Engineer: The target is a bacterial DUF1801 domain-containing protein: MKTPVAASIDEYIAAFPKETQVQLKHMHAIIHKAAPQAEEKISYGMPAFSLNGKNLIYFAGYKQHIGLYGVPDTKEFQKEFAAYKTSGKGTIQFPLGKPLPVSLITRIVKHRLKKSP

The starting antibody Fv is: VH: QVQLQQSGSEMARPGASVKLPCKASGDTSDLYVSHWVKQRHGHGPEWIGNINFAIEYINYAEKFKNKVTLTVDRSSRTVYMHLSRLTSEDSAVYYCTRLNLLDYREYWGQGTSLTVSS VL: DILMTQTPLSLPVSLGDQASISCRSSQNLVDSNGYNLLEWYLQRPGQSPKLLIYKASNRESGVPDRFSGSGSGTDFTLKISRVEAEDLGIYYCFQELQIPHTFGGGTKLEIK

Structure prediction before any mutation:
Amino acid sequence: MKTPVAASIDEYIAAFPKETQVQLKHMHAIIHKAAPQAEEKISYGMPAFSLNGKNLIYFAGYKQHIGLYGVPDTKEFQKEFAAYKTSGKGTIQFPLGKPLPVSLITRIVKHRLKKSP
Amino acid sequence: QVQLQQSGSEMARPGASVKLPCKASGDTSDLYVSHWVKQRHGHGPEWIGNINFAIEYINYAEKFKNKVTLTVDRSSRTVYMHLSRLTSEDSAVYYCTRLNLLDYREYWGQGTSLTVSS
Amino acid sequence: DILMTQTPLSLPVSLGDQASISCRSSQNLVDSNGYNLLEWYLQRPGQSPKLLIYKASNRESGVPDRFSGSGSGTDFTLKISRVEAEDLGIYYCFQELQIPHTFGGGTKLEIK
């Protein structure tokens, strides 16, 4: 199955069910606020945030969750990550139907930006 | 250590279909793209298309659009390239790649040699 | 489609020589972030291609520093400062700006 081609994060989000769009728009806004200097684009069909020519953070909508990619695997976040499904390989899942943890996502994004080469 | 497993040789008759696997081992990340490349004997490589494993975002070169279908099996962590209506022109080595989208490390399979003959 | 033209087609060298390979694209390869989406590959006999250079000038991990890439826009160069036996094979440039992605026709680096 092919994912529709989108030219912007707004177009990407518009292809989802309305209730999913609300959460995706919120994720987009949190990341934008945490990383205002990052450039936004669609990379291989996914919303991406880039600094110095490298994509550092991605997110994607799924049937039952939103995935965030580029997440650090450090002890700083370990307690908070216990509430969410994680891969241990830089991925965390946020269930649809629950509010996004704004403070946690903001700190993840800022941490990733500081570790960017 | 990431390794890409492809079948070494495949044989088929004209008009048949074939399904070429590309399986990653030693890596549990889902955030990658698999590119596919055709190389006929004595010729340069030719990009066929790619697929984002995480979301099944797929692109094809126009000349392969009606020949090739890329699919993902997440449980086996395998990408498949399906070739249909085979002709002798499809005889080639087919490479798969894996590009990690966070660290940009790129791996190549050793290729599958497809022979289409009557 | 973006046409990628390589010169020379064949480059005979002695071991230890400097080698220079040219790639010219039919369209500007600069993306919206100002990066040139041009890669260089080496294919040794009987092997799959191996990435050497990405974004025109960045060496892939594990690639010796005798390889360097330069150029921008439509004109790109790969240089090898001291050719070694393991460097022999066919070099391809590759653009990743536009689908379909396209390879150059190749440059064979071979012993005189």

How does it sit?

Analyst: The structures and outcomes here are computed, so they are plausible but untested. H: and L: mark the heavy and light chains, each numbered sequentially; unprefixed residues are the target's.

The heavy chain surrounds Tyr44, a target loop residue, with H:Val33, H:Asn52, H:Tyr57, H:Leu99 and H:Leu101. H:Leu31 and H:Leu102 cover Tyr58 on a strand, while H:Ile55 rests on Gly45, Met46 and Tyr62. The light chain adds hydrogen bonds to Tyr44 and the Gly53 backbone.

Engineer: The first step is H:Leu101→Tyr/L:Asn33→Leu/L:Lys55→Arg. What happens?

Analyst: H:Leu101, in CDR-H3, contacts Tyr44 and Tyr58, its backbone bonding to the latter. L:Asn33 grazes Glu39 and Lys41, and L:Lys55 bonds to the Gly53 backbone. The predicted effect is strongly negative. The antibody docks differently, with H:Tyr101 on Val5, L:Leu33 on Ala14 and Ala15, and L:Arg55 near Pro4. The original site may not accommodate the larger side chains.

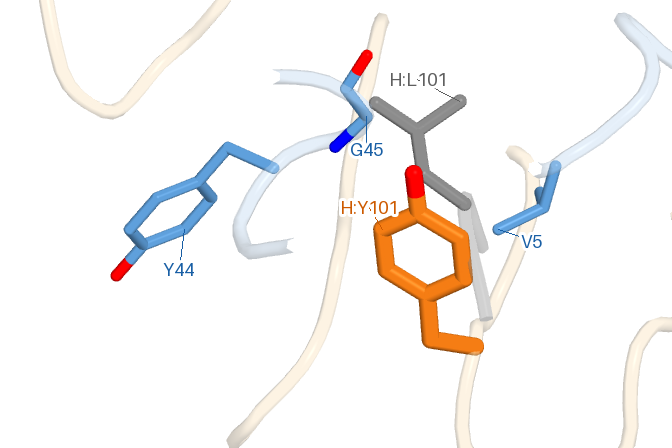
H:Leu101→Tyr overlaid near Val5, Tyr44 and Gly45, with the old side chain gray, the new orange and the target blue. Only one of the repeated predictions is pictured each time, with dashes for its possible hydrogen bonds; the text counts only contacts that most of the models share.

Engineer: What about H:Asn52→Arg/H:Ile55→Thr/H:Leu102→Ile?

Analyst: In CDR-H2, H:Asn52 hydrogen-bonds to the Tyr44 backbone and H:Ile55 covers Gly45, Met46 and Tyr62. H:Leu102 meets Tyr58 and Gly70. This is computed to be very unfavorable, and no reliable pose emerges. Arginine may be too long for that backbone bond, and threonine offers less nonpolar surface.

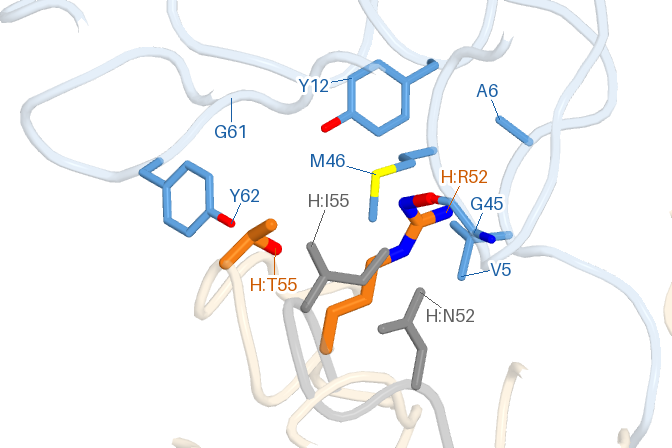
H:Ile55→Thr/H:Asn52→Arg beside Gly45, Met46 and Tyr62.

Engineer: And H:Val33→Phe/H:Glu56→Gly?

Analyst: H:Val33, in CDR-H1, lies against Tyr44, while H:Glu56 just brushes Lys2. The pair is predicted to weaken binding. The pose shifts and neither new residue keeps a stable contact, perhaps because a ring crowds the space for Tyr44.

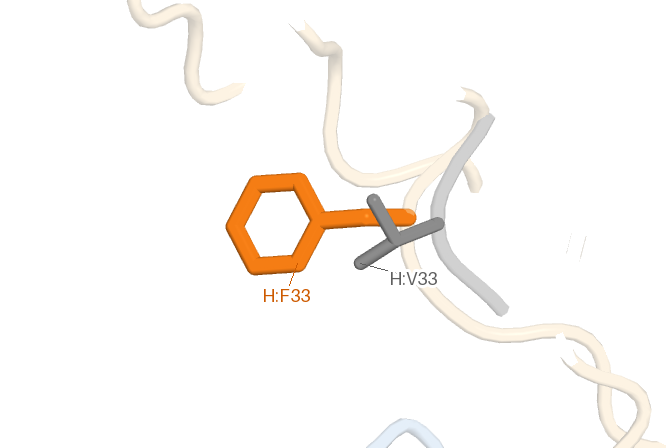
H:Val33→Phe overlaid, with no target residue near enough to draw.

Engineer: How does H:Asn52→Gly/H:Ile55→Gly/H:Leu102→Val fare?

Analyst: These positions hold Tyr44, the Met46 patch and Tyr58, respectively. The predicted effect is heavily negative, with the docking left uncertain. All three side chains shrink, probably sacrificing packing and a hydrogen bond, and glycines may loosen CDR-H2.

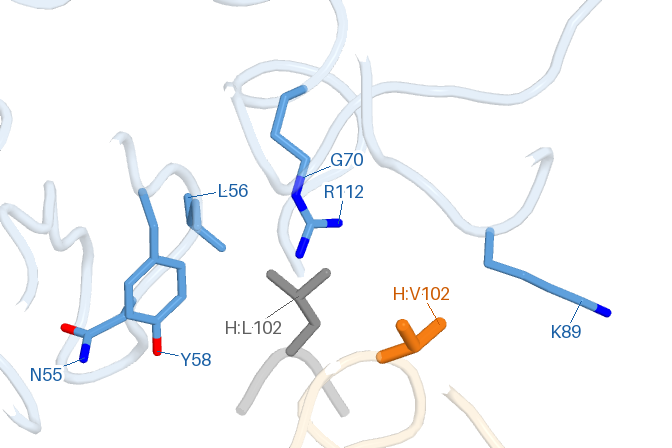
H:Leu102→Val overlaid near Tyr58, Gly70 and Arg112.

Engineer: What does H:Thr28→Asn/L:Leu97→Tyr do?

Analyst: H:Thr28 grazes Lys89, and L:Leu97, in CDR-L3, has no lasting contact. The step is predicted to be helpful and becomes the template. H:Asn28 still only grazes Lys89, and L:Tyr97 finds no partner. Elsewhere, the H:Leu102 backbone gains a hydrogen bond to Arg112 and L:Asn33 one to Glu39, while H:Tyr57 leaves Val5. The benefit seems indirect, perhaps from loops settling differently.

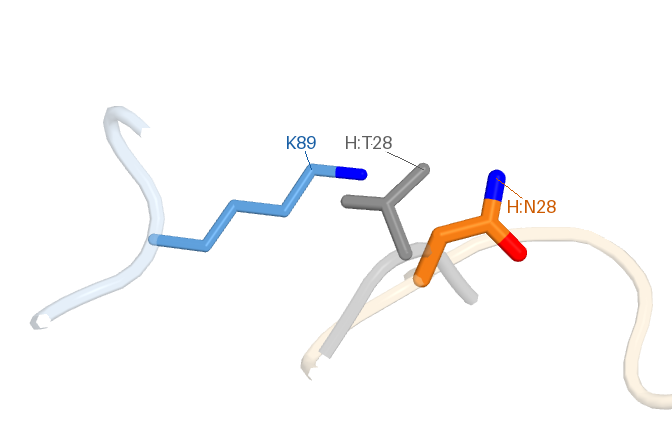
H:Thr28→Asn beside Lys89.

Engineer: From there, H:Asn52→Ile/H:Ile55→Val?

Analyst: H:Asn52 bonds to Tyr44, and H:Ile55 now contacts Thr3, Gly45 and Met46. Binding is predicted to weaken sharply, and the model cannot settle on a pose. Isoleucine has no side-chain hydrogen bond to offer, and valine has less reach; either could matter.

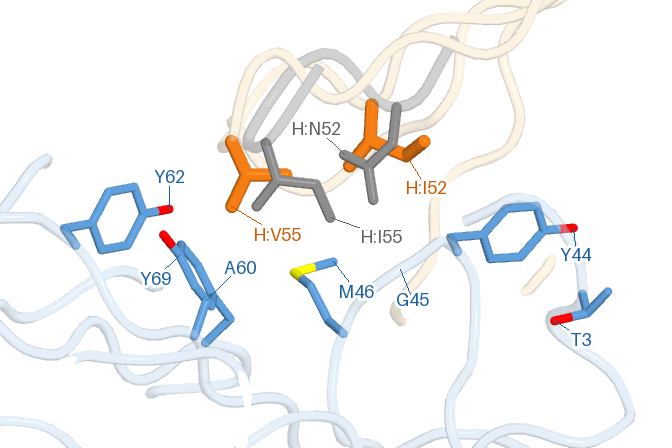
H:Ile55→Val/H:Asn52→Ile near Tyr44, Gly45 and Met46.

Engineer: What comes of H:Val33→Tyr/H:Phe53→Tyr/H:Tyr57→Leu?

Analyst: H:Val33 touches Tyr44, H:Tyr57 covers Tyr44 and Gly45, and H:Phe53 has no regular partner. The combination is predicted to be very harmful. In a changed pose, H:Tyr33 meets Thr3 and the other two hold nothing steadily. Both steps with a ring at H:33 move the antibody, which suggests crowding.

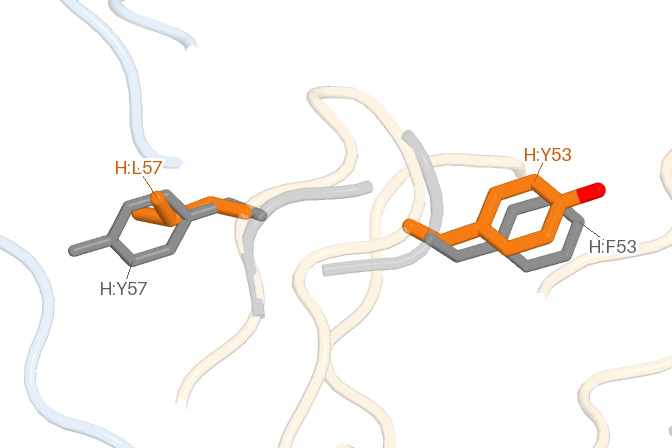
H:Tyr57→Leu/H:Phe53→Tyr overlaid, with no target residue within drawing range.

Engineer: And H:Leu101→Lys/H:Tyr104→Lys/L:Asn33→Gly?

Analyst: H:Leu101 bridges Tyr44 and Tyr58, H:Tyr104 leans on Lys54 and bonds to the Asn55 backbone, and L:Asn33 bonds to Glu39. The result is computed to be highly unfavorable, without a dependable pose. Lysines likely suit neither the aromatic patch nor the positive charges of Lys54 and Arg112, and glycine has no side chain for Glu39.

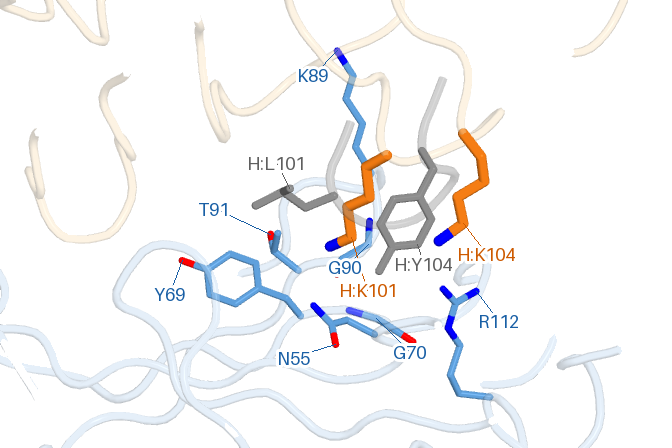
H:Leu101→Lys/H:Tyr104→Lys overlaid near Asn55, Lys89 and Arg112.

Engineer: How about H:Asp27→Ser/H:Leu31→Trp/H:Tyr57→Phe?

Analyst: H:Asp27 skims Lys89, H:Leu31 nestles among Met46, Tyr58 and Tyr69, and H:Tyr57 lies over Tyr44 and Gly45. The predicted effect is severely negative, and the placement is unresolved. Tryptophan may overfill the leucine's niche, though the lost charge or hydroxyl could contribute.

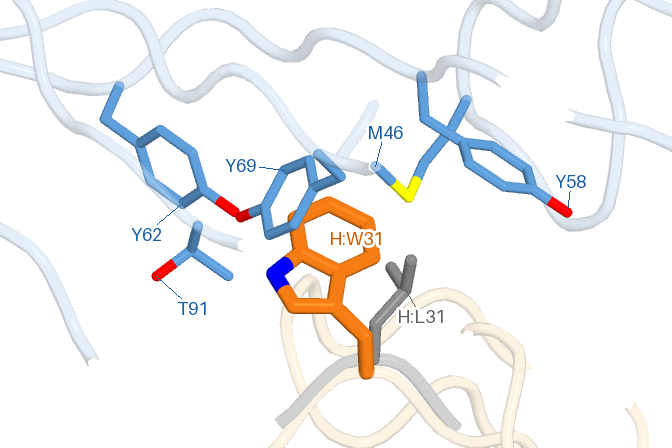
H:Leu31→Trp overlaid among Met46, Tyr58 and Tyr69.

Engineer: What of H:Ile55→His/L:Tyr35→Leu?

Analyst: H:Ile55 sits on Thr3, Gly45 and Met46. L:Tyr35, in CDR-L1, rests on the target's Asn52 and Gly53, bonding to their backbone. The pair is predicted to weaken binding greatly, leaving no trustworthy pose. Histidine puts a polar ring by Met46, and leucine lacks the hydroxyl that presumably makes those bonds.

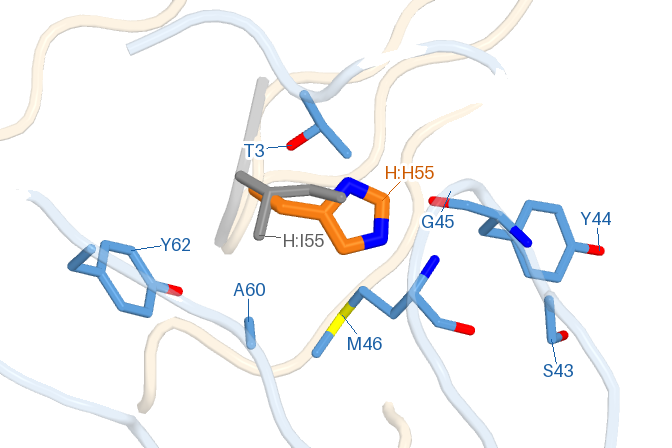
H:Ile55→His overlaid near Thr3, Gly45 and Met46.

Engineer: And H:Asn28→Tyr/H:Leu31→Phe?

Analyst: H:Asn28 lightly touches Lys89, while H:Leu31 fits against Met46, Tyr58 and Tyr69. This is predicted to be seriously harmful, with no clear docking. As with tryptophan, a rigid ring at H:31 may fit poorly, although H:Tyr28 could share the blame.

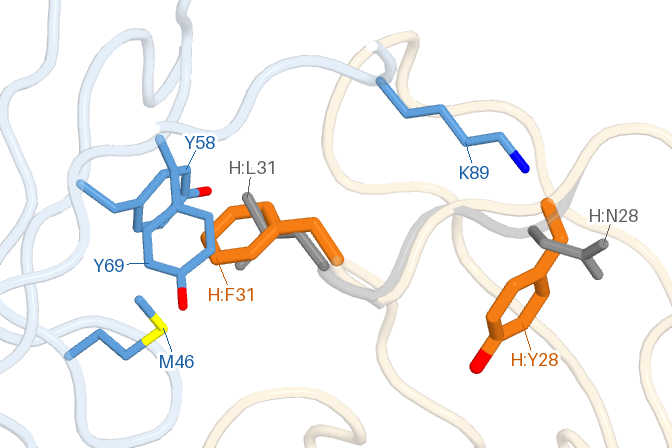
H:Leu31→Phe/H:Asn28→Tyr overlaid near Met46, Tyr58, Tyr69 and Lys89.

Engineer: What happens with H:Asp27→Trp/H:Ile55→Leu?

Analyst: H:Asp27 is at the edge by Lys89, and H:Ile55 is on the Met46 patch. The predicted effect is strongly negative, and the pose is in doubt. Leucine keeps isoleucine's size but branches differently, so shape may matter. So may replacing an acid near a lysine with a bulky ring.

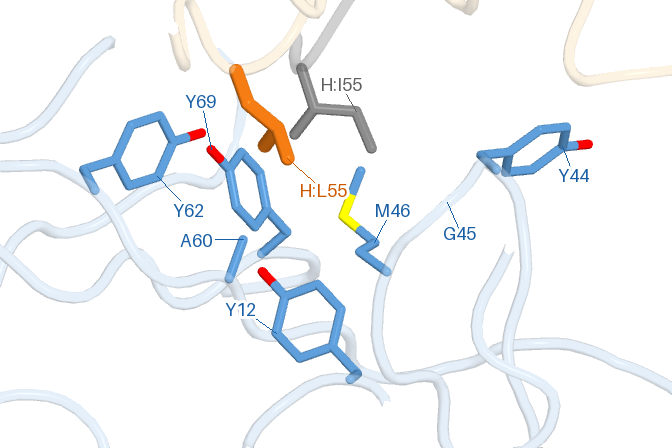
H:Ile55→Leu near Gly45, Met46 and Tyr62.

Engineer: How does H:Asn28→Phe/H:Ile55→Phe/H:Leu101→Ile do?

Analyst: The old residues graze Lys89, cover the Met46 patch and span Tyr44 and Tyr58, respectively. These edits are computed to be deeply unfavorable, and no convincing complex forms. All three new residues are hydrophobic, so nonpolar character alone appears insufficient.

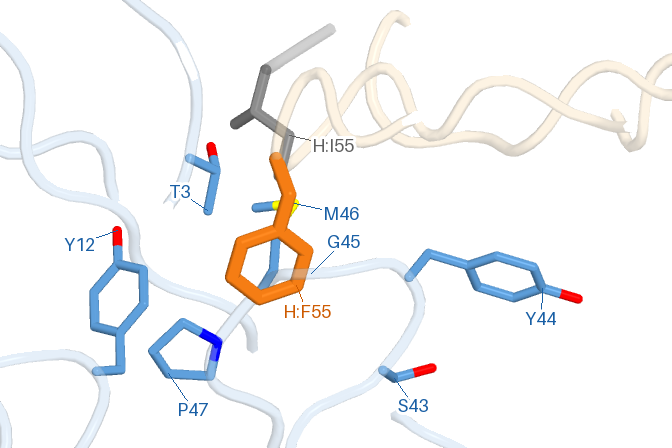
H:Ile55→Phe overlaid near Tyr44, Gly45 and Met46.

Engineer: And H:Ile55→Phe/L:Tyr35→Asn?

Analyst: H:Ile55 contacts Thr3, Gly45 and Met46, and L:Tyr35 holds the target's Asn52 and Gly53. Predicted binding weakens drastically, again without a settled pose. Phenylalanine may be too bulky, and asparagine, though polar, is probably too short to replace tyrosine.

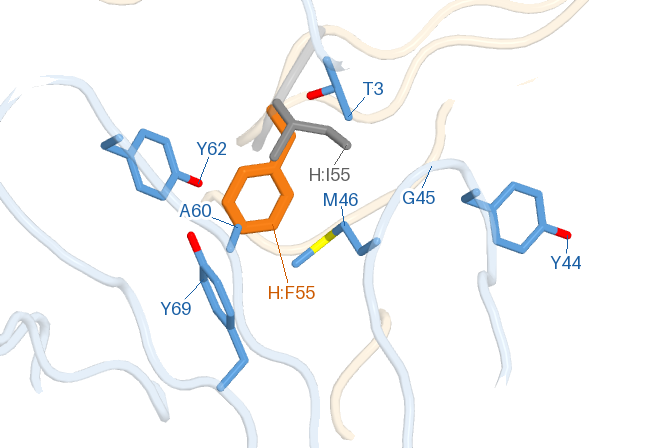
H:Ile55→Phe overlaid near Thr3, Met46 and Tyr62.

Engineer: What about H:Asn100→Asp/L:Ser32→Lys/L:Glu60→Gln?

Analyst: L:Ser32 brushes Glu39, while H:Asn100 and L:Glu60 have no consistent contact. The predicted effect is positive, and this becomes the template. L:Lys32 still only brushes Glu39 and the other two stay out of contact, but H:Asp27 and H:Ser29 now press against Lys89. Longer-range attraction, such as L:Lys32 toward Glu39, may help, though no edit can be credited alone.

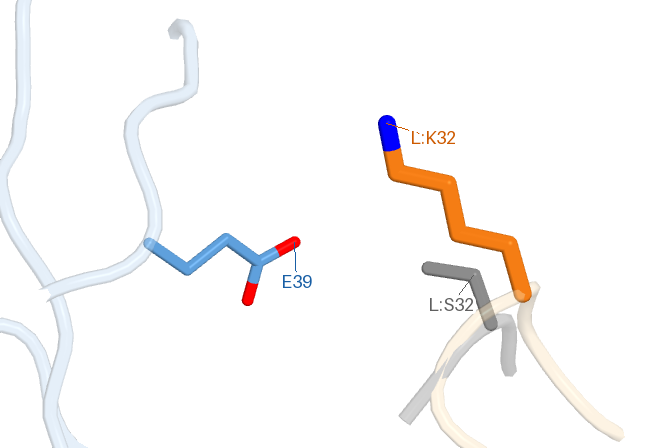
L:Ser32→Lys beside Glu39.

Engineer: On that template, H:Ser29→Asn/H:Leu102→Tyr/L:Tyr35→Leu?

Analyst: H:Ser29 contacts Lys89. H:Leu102 covers Tyr58 and Gly70, its backbone bonding to Arg112, and L:Tyr35 bonds to Gly53. The step is predicted to be very harmful. H:Tyr102 keeps the backbone bond but loses the packing, H:Asn29 and L:Leu35 only graze their partners, and H:Asp27 lets go of Lys89. Loosening three areas together likely explains the drop.

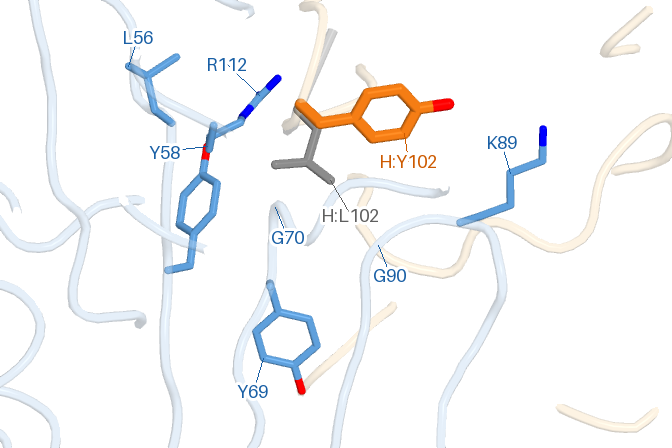
H:Leu102→Tyr near Tyr58, Gly70 and Arg112.

Engineer: And H:Ile55→Met/L:Glu96→Tyr?

Analyst: H:Ile55 rests on Gly45, Met46 and Tyr62, and L:Glu96 now only skims Tyr44. This is computed to be strongly unfavorable, with no reliable placement. Flexible methionine may not reproduce isoleucine's compact fit, and the new ring could crowd Tyr44.

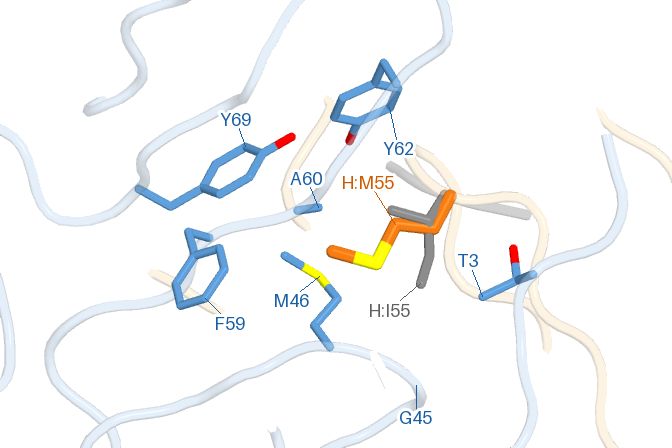
H:Ile55→Met overlaid near Gly45, Met46 and Tyr62.

Engineer: Which design comes out best?

Analyst: The template carrying H:Thr28→Asn/L:Leu97→Tyr and H:Asn100→Asp/L:Ser32→Lys/L:Glu60→Gln. It is predicted to bind far better than the start, with a confidently modelled interface.

Its sequence is: VH: QVQLQQSGSEMARPGASVKLPCKASGDNSDLYVSHWVKQRHGHGPEWIGNINFAIEYINYAEKFKNKVTLTVDRSSRTVYMHLSRLTSEDSAVYYCTRLDLLDYREYWGQGTSLTVSS VL: DILMTQTPLSLPVSLGDQASISCRSSQNLVDKNGYNLLEWYLQRPGQSPKLLIYKASNRQSGVPDRFSGSGSGTDFTLKISRVEAEDLGIYYCFQEYQIPHTFGGGTKLEIK

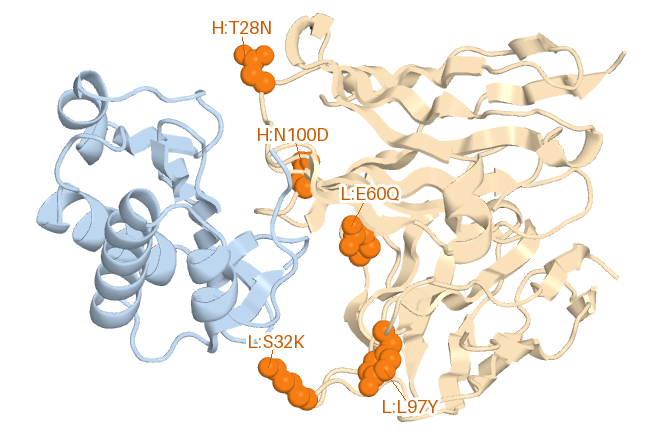
The final complex, with the target pale blue, the binder pale orange and side chains that differ from the start as orange spheres.

Engineer: So what does this target want from a binder?

Analyst: Every step combines edits, so individual preferences are inferences. The predictions favor fitted aliphatic side chains at the center: H:Val33 against Tyr44, H:Ile55 on Gly45, Met46 and Tyr62, and leucines at H:31, H:101 and H:102 around Tyr58, with the ring of H:Tyr57 over Tyr44 and Gly45.

They also favor hydrogen bonds to the target's backbone, from H:Asn52 to Tyr44, H:Tyr104 to Asn55, and L:Tyr35 and L:Lys55 to Gly53. At the rim, polar residues fit: H:Asp27 and H:Ser29 by Lys89, and L:Asn33 by Glu39.

They disfavor rings in place of the central aliphatic residues, lysines at H:101 and H:104, and loss of those backbone bonds. Even conservative swaps at H:55 appear only in much poorer designs. The predicted gains come from editing positions with little or no contact while leaving the center intact.